Substitutions in a minibinder against an Acinetobacter blue light sensor protein

The target is a blue light sensor protein from Acinetobacter, modelled with this sequence: MGLVRLLYASTISDAQSDVYSQLFDILNSSVRFNSRQEVSGVLYYGYGYFTQCIEGEKSTIENLYYNRILKDPRHYNCQLLHYAPCEEKLFKQWSMKFAPINKKIIDFFQQRHMINFDPYQLTTQNVQQFIEILANQPACHIEDYHETI

The starting design is a 64-residue minibinder: MTKEEELKELKKMYKQLEEQYKQIKIVVKYSDESEKEQQKKFLKKLGEFREEVREEILEILKNQ

Modelled complex:
């Protein structure tokens, strides 16, 4: 059983309708599906683009990407940016975290003389650093963690 | 899936939804006014999803 990490970029199909309603529908289905499949991940959206990083068992991730994500009509032009074995999950607490693009992500692209957020410009030379930035976004207060239910 | 396994998964789901809600609430607070209306709708739906999961948890506990 092999743990893998997959990163892709895509473009929203309908930027003219209620984008936040579309984003919620994606979050809702992803949280339930990924929780049952032991998939972890984060989804970032901005400037009409998505980037998503998912982690899980190899066959599960391949099935999710090729049979579910690639066939989802809410986005198009899906490009695989990274796919490799990994030793540990980076996004373990999230079945799916959604966040809008923020300054830290924009700064990553600007420091490399790119404009704003354009995940299609990621290369094999910088994709690992990008994944690390996604993993180091502000998280819950781990020291304050406790069961509330 | 057993009831114990289902309950464990629902509790994990509830926790991430609580944290997601907290993070998006901060995003709304510091966003431009032009985006706040849609973001508040998103936050409302996120709260409703969290409540759905809470109700699923309570239903399992009631039947134990």
């Amino acid at each position: 059983m092999g743990l893998v990490r997959l990163l892709y970029a895509s473009t929203i199909s309908d930027a003219q309708s209620d984008v936040y309603s579309q984003l919620f529908d994606i979050l809702n289905s992803s949280v339930r599906f990924n929780s049952r499949q032991e998939v972890s991940g984060v989804l970032y959206y901005g400037y009409g683009y998505f980037t998503q990083c998912i982690e899980g068992e190899k066959s599960t991730i391949e099935n999710l990407y090729y049979n579910r994500i690639l066939k989802d009509p809410r986005h198009y032009n899906c490009q695989l940016l990274h796919y490799a074995p990994c030793e540990e999950k980076l996004f373990k607490q999230w079945s799916m975290k959604f966040a809008p693009i923020n300054k830290k992500i924009i700064d990553f692209f600007q420091q490399r003389h790119m404009i704003n957020f354009d995940p299609y410009q990621l290369t094999t030379q910088n994709v690992q650093q990008f994944i690390e930035i996604l993993a180091n976004q502000p998280a819950c207060h781990i020291e304050d963690y406790h069961e509330t239910i | 899936m057993t009831k114990e396994e289902e309950l464990k998964e629902l509790k994990k789901m509830y926790k991430q939804l609580e944290e997601q809600y907290k993070q998006i609430k901060i995003v709304v607070k510091y966003s431009d006014e032009s985006e706040k209306e849609q973001q508040k709708k998103f936050l409302k739906k996120l709260g409703e999803f969290r409540e759905e999961v809470r109700e699923e948890i309570l239903e399992i506990l009631k039947n134990q």

Every structure and binding outcome here comes from a model, and none has been measured.

The first mutant carries K15→V in the binder's first helix and K45→H in its second. With these applied, predicted binding is reduced relative to the starting design, which remains our baseline. Neither lysine nor valine at position 15 makes a lasting contact with the target. K45 lies against target F24 and hydrogen bonds to target S21, whereas histidine keeps only the packing. The lost bond may contribute, though the two substitutions cannot be separated.

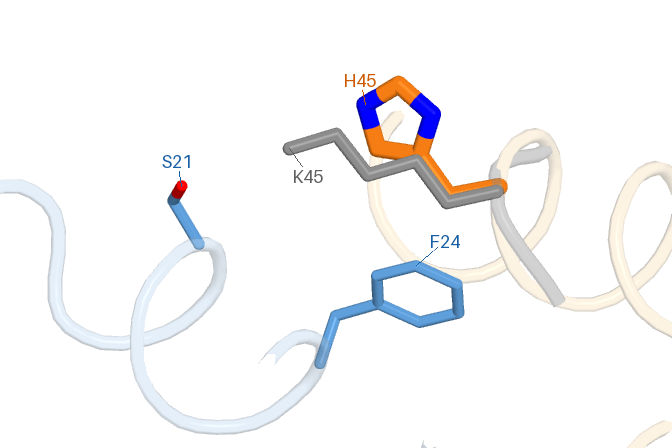
K45→H, with the old side chain in gray, the new one in orange, and target S21 and F24 in blue. These views use one predicted model apiece and draw its polar contacts as dashes; only those that persist from model to model count as bonds in the text.

It would seem that Q20→T with F42→A leaves predicted affinity far lower. In the baseline, Q20 on the first helix rests against target W94 and hydrogen bonds to the backbone of target F98, while F42 on the second sits among target Y20, L23, F24 and F98. The mutant cannot be placed reliably on the target. Plausibly threonine is too short for the backbone bond, alanine leaves the hydrophobic patch unfilled, or both.

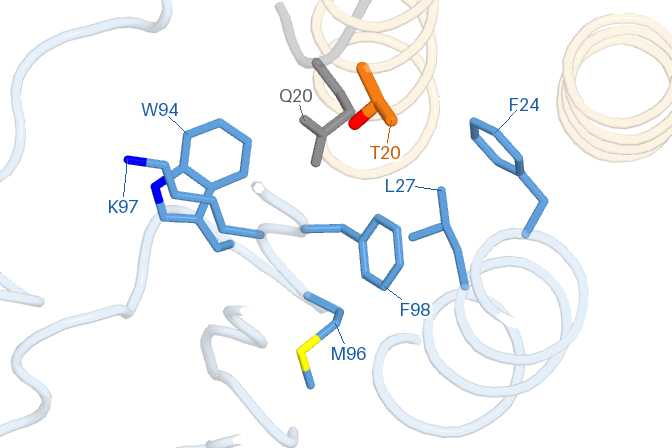
Q20→T, with target residues including W94, M96 and F98.

What Q23→N and F42→D do to modelled binding is weaken it sharply. Q23, on the first helix, originally leans on target W94, but again there is no dependable pose from which to read new contacts. I suspect the aspartate, since burying a charge among the target's aromatic rings is costly, although the shorter amide at 23 could also matter.

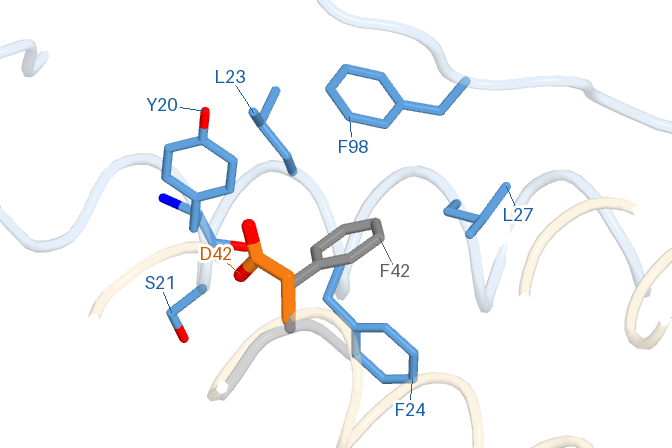
F42→D laid onto the baseline pose, with target residues including Y20, L23, F24 and F98.

Computed against the baseline, Q39→N with K45→R, both on the second helix, is strongly negative for binding. Q39 hydrogen bonds to target Y20 and lies against it, whereas the shorter asparagine hardly reaches it. Arginine keeps the contact with target F24 and exchanges the bond to target S21 for a salt bridge with target D25. Binder V27 also leaves target P100. The new ion pair apparently cannot offset the losses.

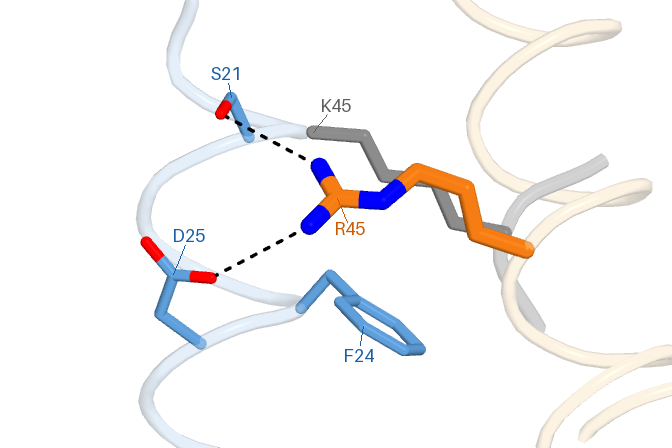
K45→R beside target S21, F24 and D25.

If we introduce F49→Y and E56→Y further along the second helix, the model shows much looser binding. F49 normally nestles against target F24, N28, V31 and R32, and E56 pairs with that same arginine. No trustworthy pose emerges for the mutant. The added hydroxyl at 49 may lack room or a polar partner, and tyrosine at 56 brings bulk in place of charge, but these are inferences.

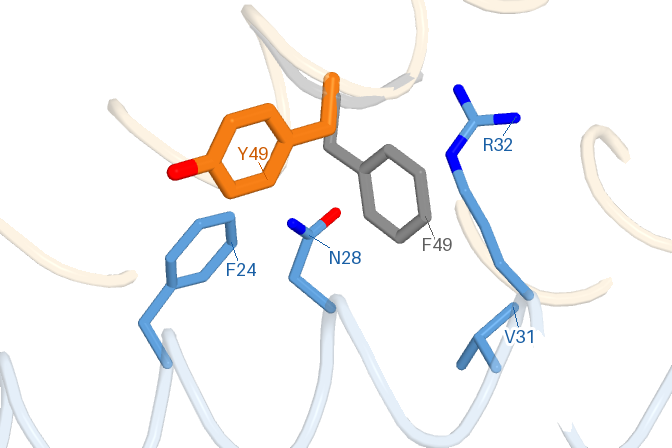
F49→Y laid onto the baseline pose, with target F24, N28, V31 and R32.

With E19→L and Q39→N applied, binding is expected to be greatly reduced. E19, on the first helix, touches target W94 in the baseline, and Q39 engages target Y20. The mutant's placement is too uncertain for contacts to explain the result. Asparagine at 39 has now appeared in two large losses, which casts suspicion on it without clearing the leucine.

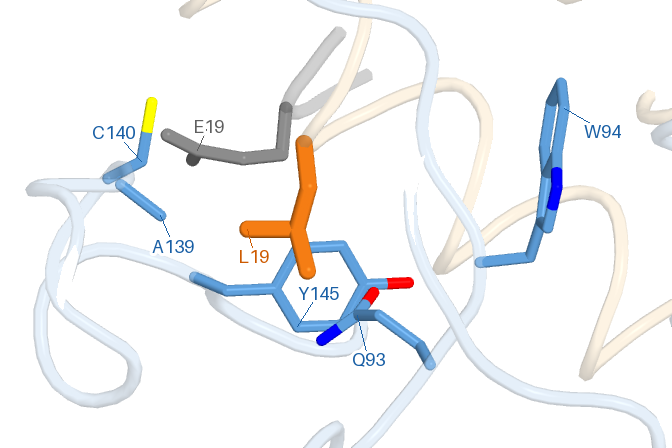
E19→L, with target residues including Q93, W94 and C140.

The model suggests that Q16→E with Q38→K leaves affinity lower. Glutamate on the first helix reproduces the glutamine's contacts with target W94, S95 and M96. Lysine on the second stays against target Y20 and also reaches target D18. Other contacts rearrange: binder Q20 moves from target W94 to target L27 and F98, binder F42 loses target F98, and binder K45 loses its bond to target S21. No single change clearly accounts for the drop.

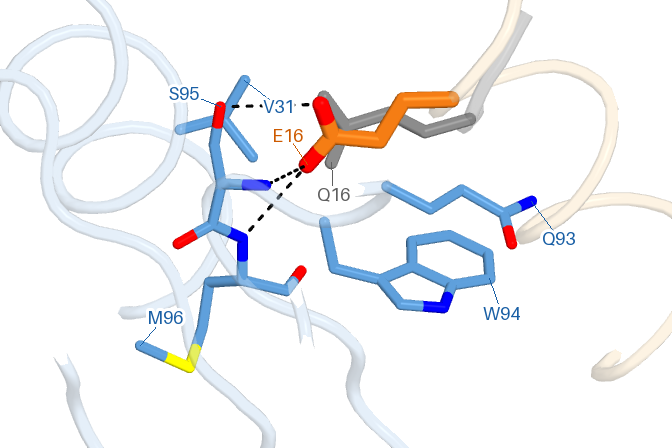
Q16→E among target V31, Q93, W94, S95 and M96.

What Q39→L and K45→R do to predicted binding is strengthen it, and this mutant becomes the baseline. Leucine gives up the hydrogen bond to target Y20 but still packs against it, a natural role for a nonpolar side chain beside a ring. Arginine retains the contacts with target S21 and F24 and adds a salt bridge to target D25. The pose shifts, with binder Q16 trading its bonds to target S95 for one to the backbone of target W94. The same arginine fared very poorly alongside Q39→N, so leucine is clearly preferred to asparagine here, though the gain over the start belongs to the pair.

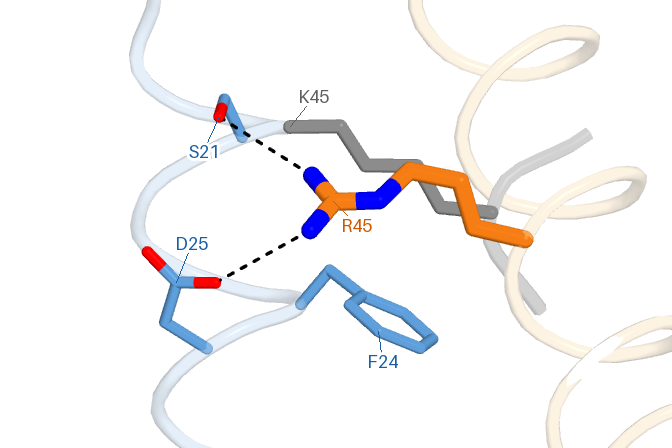
K45→R with target S21, F24 and D25.

Computed against this new baseline, E9→I with I24→M is positive for binding, and both first-helix substitutions are carried forward. In the shifted pose, E9 has a salt bridge with target R36 and a backbone hydrogen bond to target S35, while isoleucine simply packs against both. Methionine, like the isoleucine it replaces, lies on target F98, and its flexibility may improve the fit. Elsewhere, binder Q16 gains a bond to target S35, and binder I26 and Y30 reach target C140 and E147, respectively. The benefit may come partly from this broader interface.

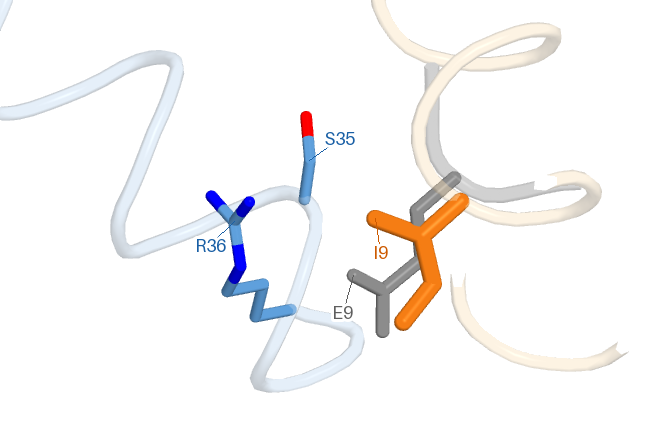
E9→I next to target S35 and R36.

If we introduce M24→K and V53→A, we see much looser binding in the model. Lysine stays against target F98 and even bonds to its backbone, but puts a charge in a nonpolar spot, which may cost more than the bond repays. V53, on the second helix, only grazes target R32, and alanine makes no lasting contact, so any effect there may be on the binder's own packing. Binder Q16 also loses its bonds to target S35 and W94.

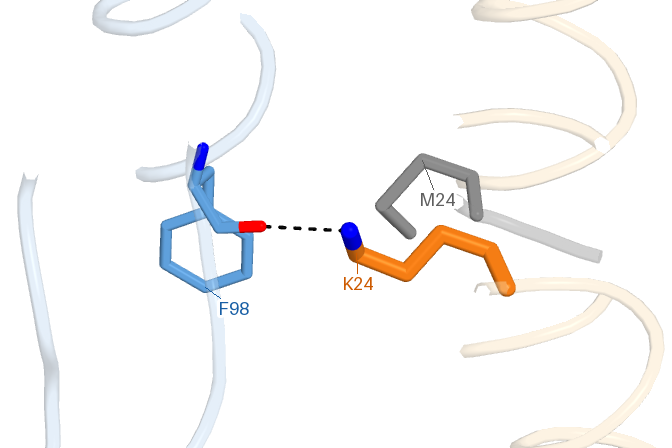
M24→K against target F98.

With D32→W and R45→A applied, predicted binding is roughly maintained, and the baseline is kept. In the loop between the helices, tryptophan preserves the backbone bond to target T148 and adds packing and further hydrogen bonding there. Alanine still touches target F24 but cannot bond to target S21 or D25. Either a gain offsets a loss, or neither matters much.

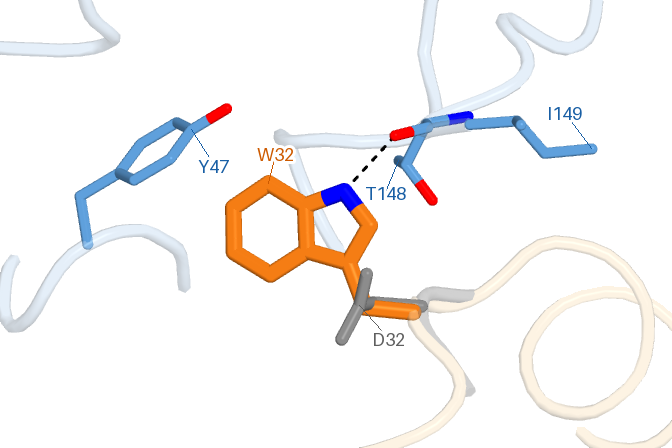
D32→W near target Y47, T148 and I149.

It would seem that L17→F with S31→L leaves computed affinity far lower. L17, on the first helix, rests on target V31, and phenylalanine extends to target N28 as well. Loop position 31 only brushes the target with either side chain. Although binder V27 gains target Y145, binder M13, Y30 and F49 lose target V31, E147 and L27, respectively. The larger ring may crowd its neighbours, or leucine may disturb the loop.

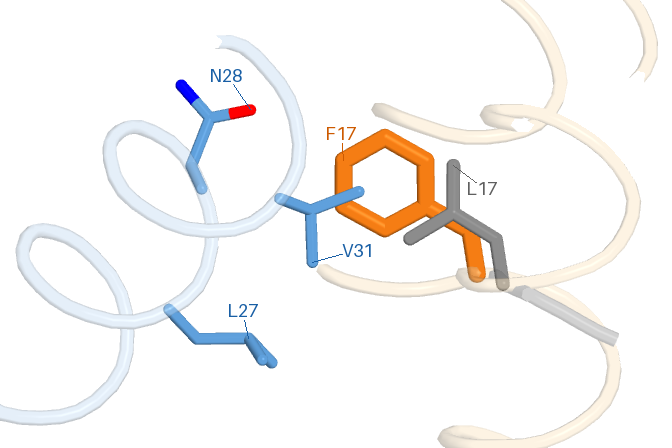
L17→F beside target L27, N28 and V31.

The predicted effect of M13→H and F42→H is to weaken binding severely. M13, on the first helix, spans target V31, R32 and S35, and histidine loses the last of these. F42 now covers target Y20, L23, F24, L27 and M96, whereas histidine touches only target Y20 and S21, and the pose shifts. A smaller, more polar ring seems a poor match for this patch, though position 13 may share the blame.

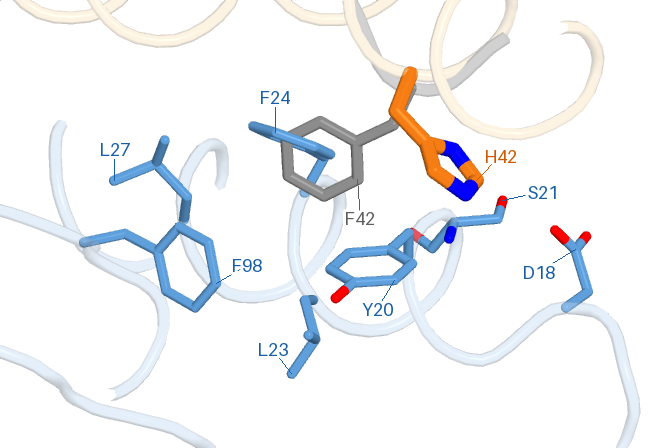
F42→H, with target residues including Y20, S21, L23, F24 and L27.

Computed against the baseline, Q16→N with E56→K is about flat for binding, so neither is retained. Asparagine loses target V31 and S35 but keeps the bond to the backbone of target W94 and adds one to target Q93. Lysine replaces a salt bridge to target R32 with a nearby like charge. That this is tolerated suggests the bridge is dispensable, unless rearrangements such as the new bond from binder Q20 to the backbone of target W94 compensate.

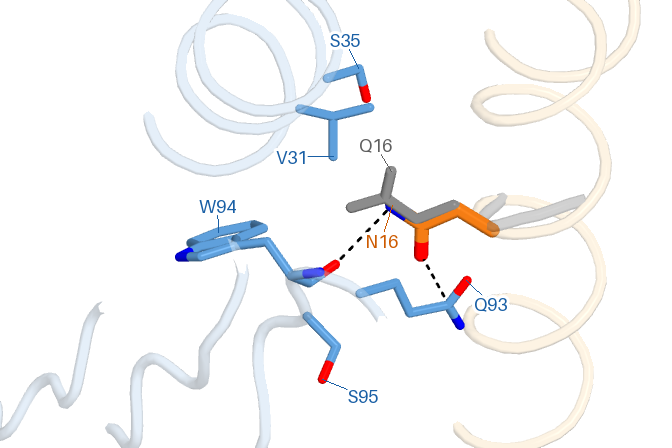
Q16→N among target V31, S35, Q93, W94 and S95.

If we introduce L10→I and E35→D, modelled binding holds about steady, and the baseline stands. Position 10, on the first helix, just skims target R36 as either isomer. Near the start of the second helix, aspartate preserves the glutamate's packing and hydrogen bond with target Y20. Both substitutions conserve the chemistry and the contacts, consistent with the outcome.

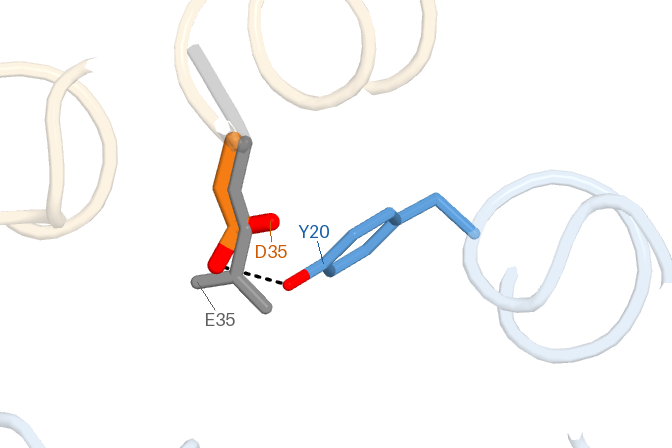
E35→D against target Y20.

With F42→W and E56→D applied, binding is predicted to be reduced. Tryptophan covers the same target residues as phenylalanine and adds a bond to the backbone of target Y20, but binder L46 loses target L27. The shorter aspartate no longer reaches target R32. Since a mutant with the charge reversed at 56 held level, I lean toward the indole being too bulky, although this pair does not prove it.

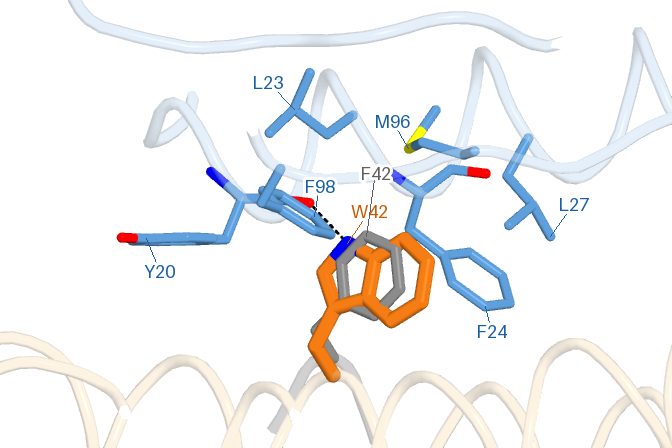
F42→W among target Y20, L23, F24, L27, M96 and F98.

F42→I with R45→Y appears to leave predicted affinity far lower. Isoleucine contacts only target Y20 and F98, giving up target L23, F24, L27 and M96. Tyrosine lies on target F24 without the arginine's polar bonds, and binder L46 loses its own contact with that ring. The mutant with alanine at 45 lacked those bonds too and held level, so the likelier problem is that a branched side chain cannot replace the flat ring at 42.

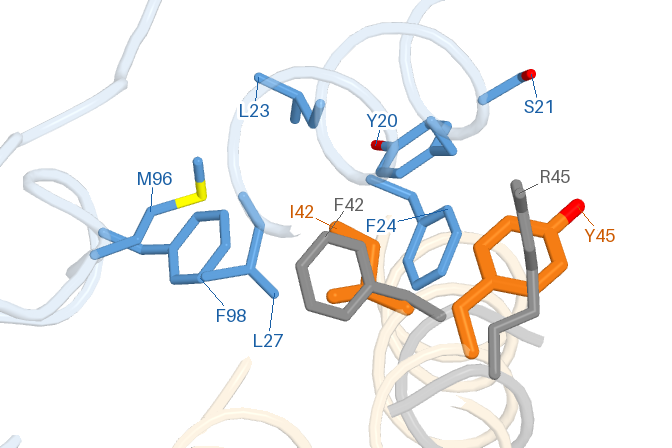
F42→I and R45→Y, with target residues including Y20, F24, L27 and F98.

What L10→Y and R45→D do to computed binding is leave it about as it is, and neither is adopted. Tyrosine turns a glancing contact with target R36 into a hydrogen bond. Aspartate still touches target F24 but loses the bonds to target S21 and D25, and the salt bridge from binder E56 to target R32 also disappears. These polar links may be worth little, or the new bond may balance them.

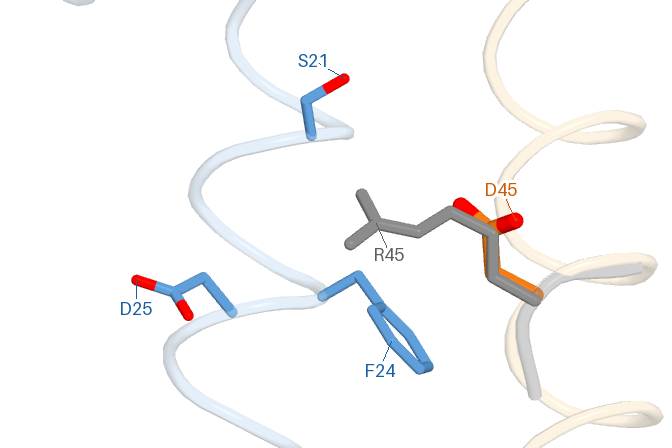
R45→D beside target S21, F24 and D25.

The best design overall carries E9→I, I24→M, Q39→L and K45→R. It has a confidently modelled interface and is predicted to bind far better than the start.

Its sequence is: MTKEEELKILKKMYKQLEEQYKQMKIVVKYSDESEKEQLKKFLKRLGEFREEVREEILEILKNQ

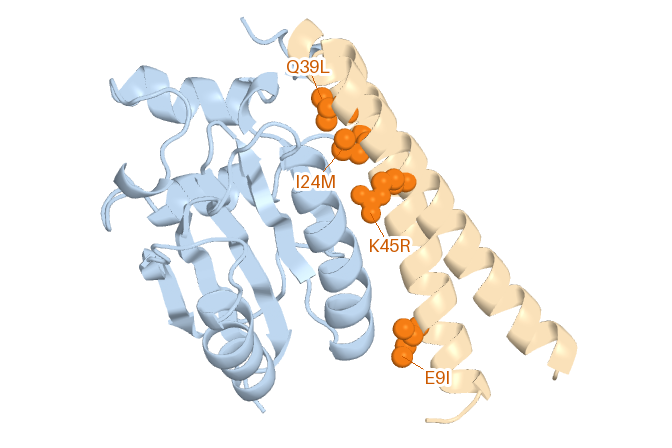
The final complex, with the target in pale blue, the binder in pale orange, and side chains that differ from the start as orange spheres.

The predictions favor a binder whose second helix lays nonpolar side chains along the target helix running from Y20 to R32. Phenylalanine at binder position 42 looks central, since every mutant replacing it, with alanine, aspartate, histidine, isoleucine or tryptophan, fares worse, albeit always alongside a second substitution. Binder L39 covers target Y20, while binder L46 and F49 continue the surface over target F24 and L27.

On the first helix, the favored design has moderately sized nonpolar side chains: I9, M13 and L17 along target V31 to R36, and M24 and V27 on target F98. Binder I26 and Y30 extend the interface toward the target's C-terminal end. Neutral amides at binder 16 and 20 bond to the backbone of target W94 and M96. Binder R45 pairs with target D25, and binder E52 and E56 with target R32, though the charges at 45 and 56 appear negotiable.

As far as paired substitutions allow, the predictions argue against shortening binder positions 20 or 39, putting a charge at 16 or 24, and enlarging 17 or 49. Above all, they favor keeping the phenylalanine at 42 and the close nonpolar packing around it.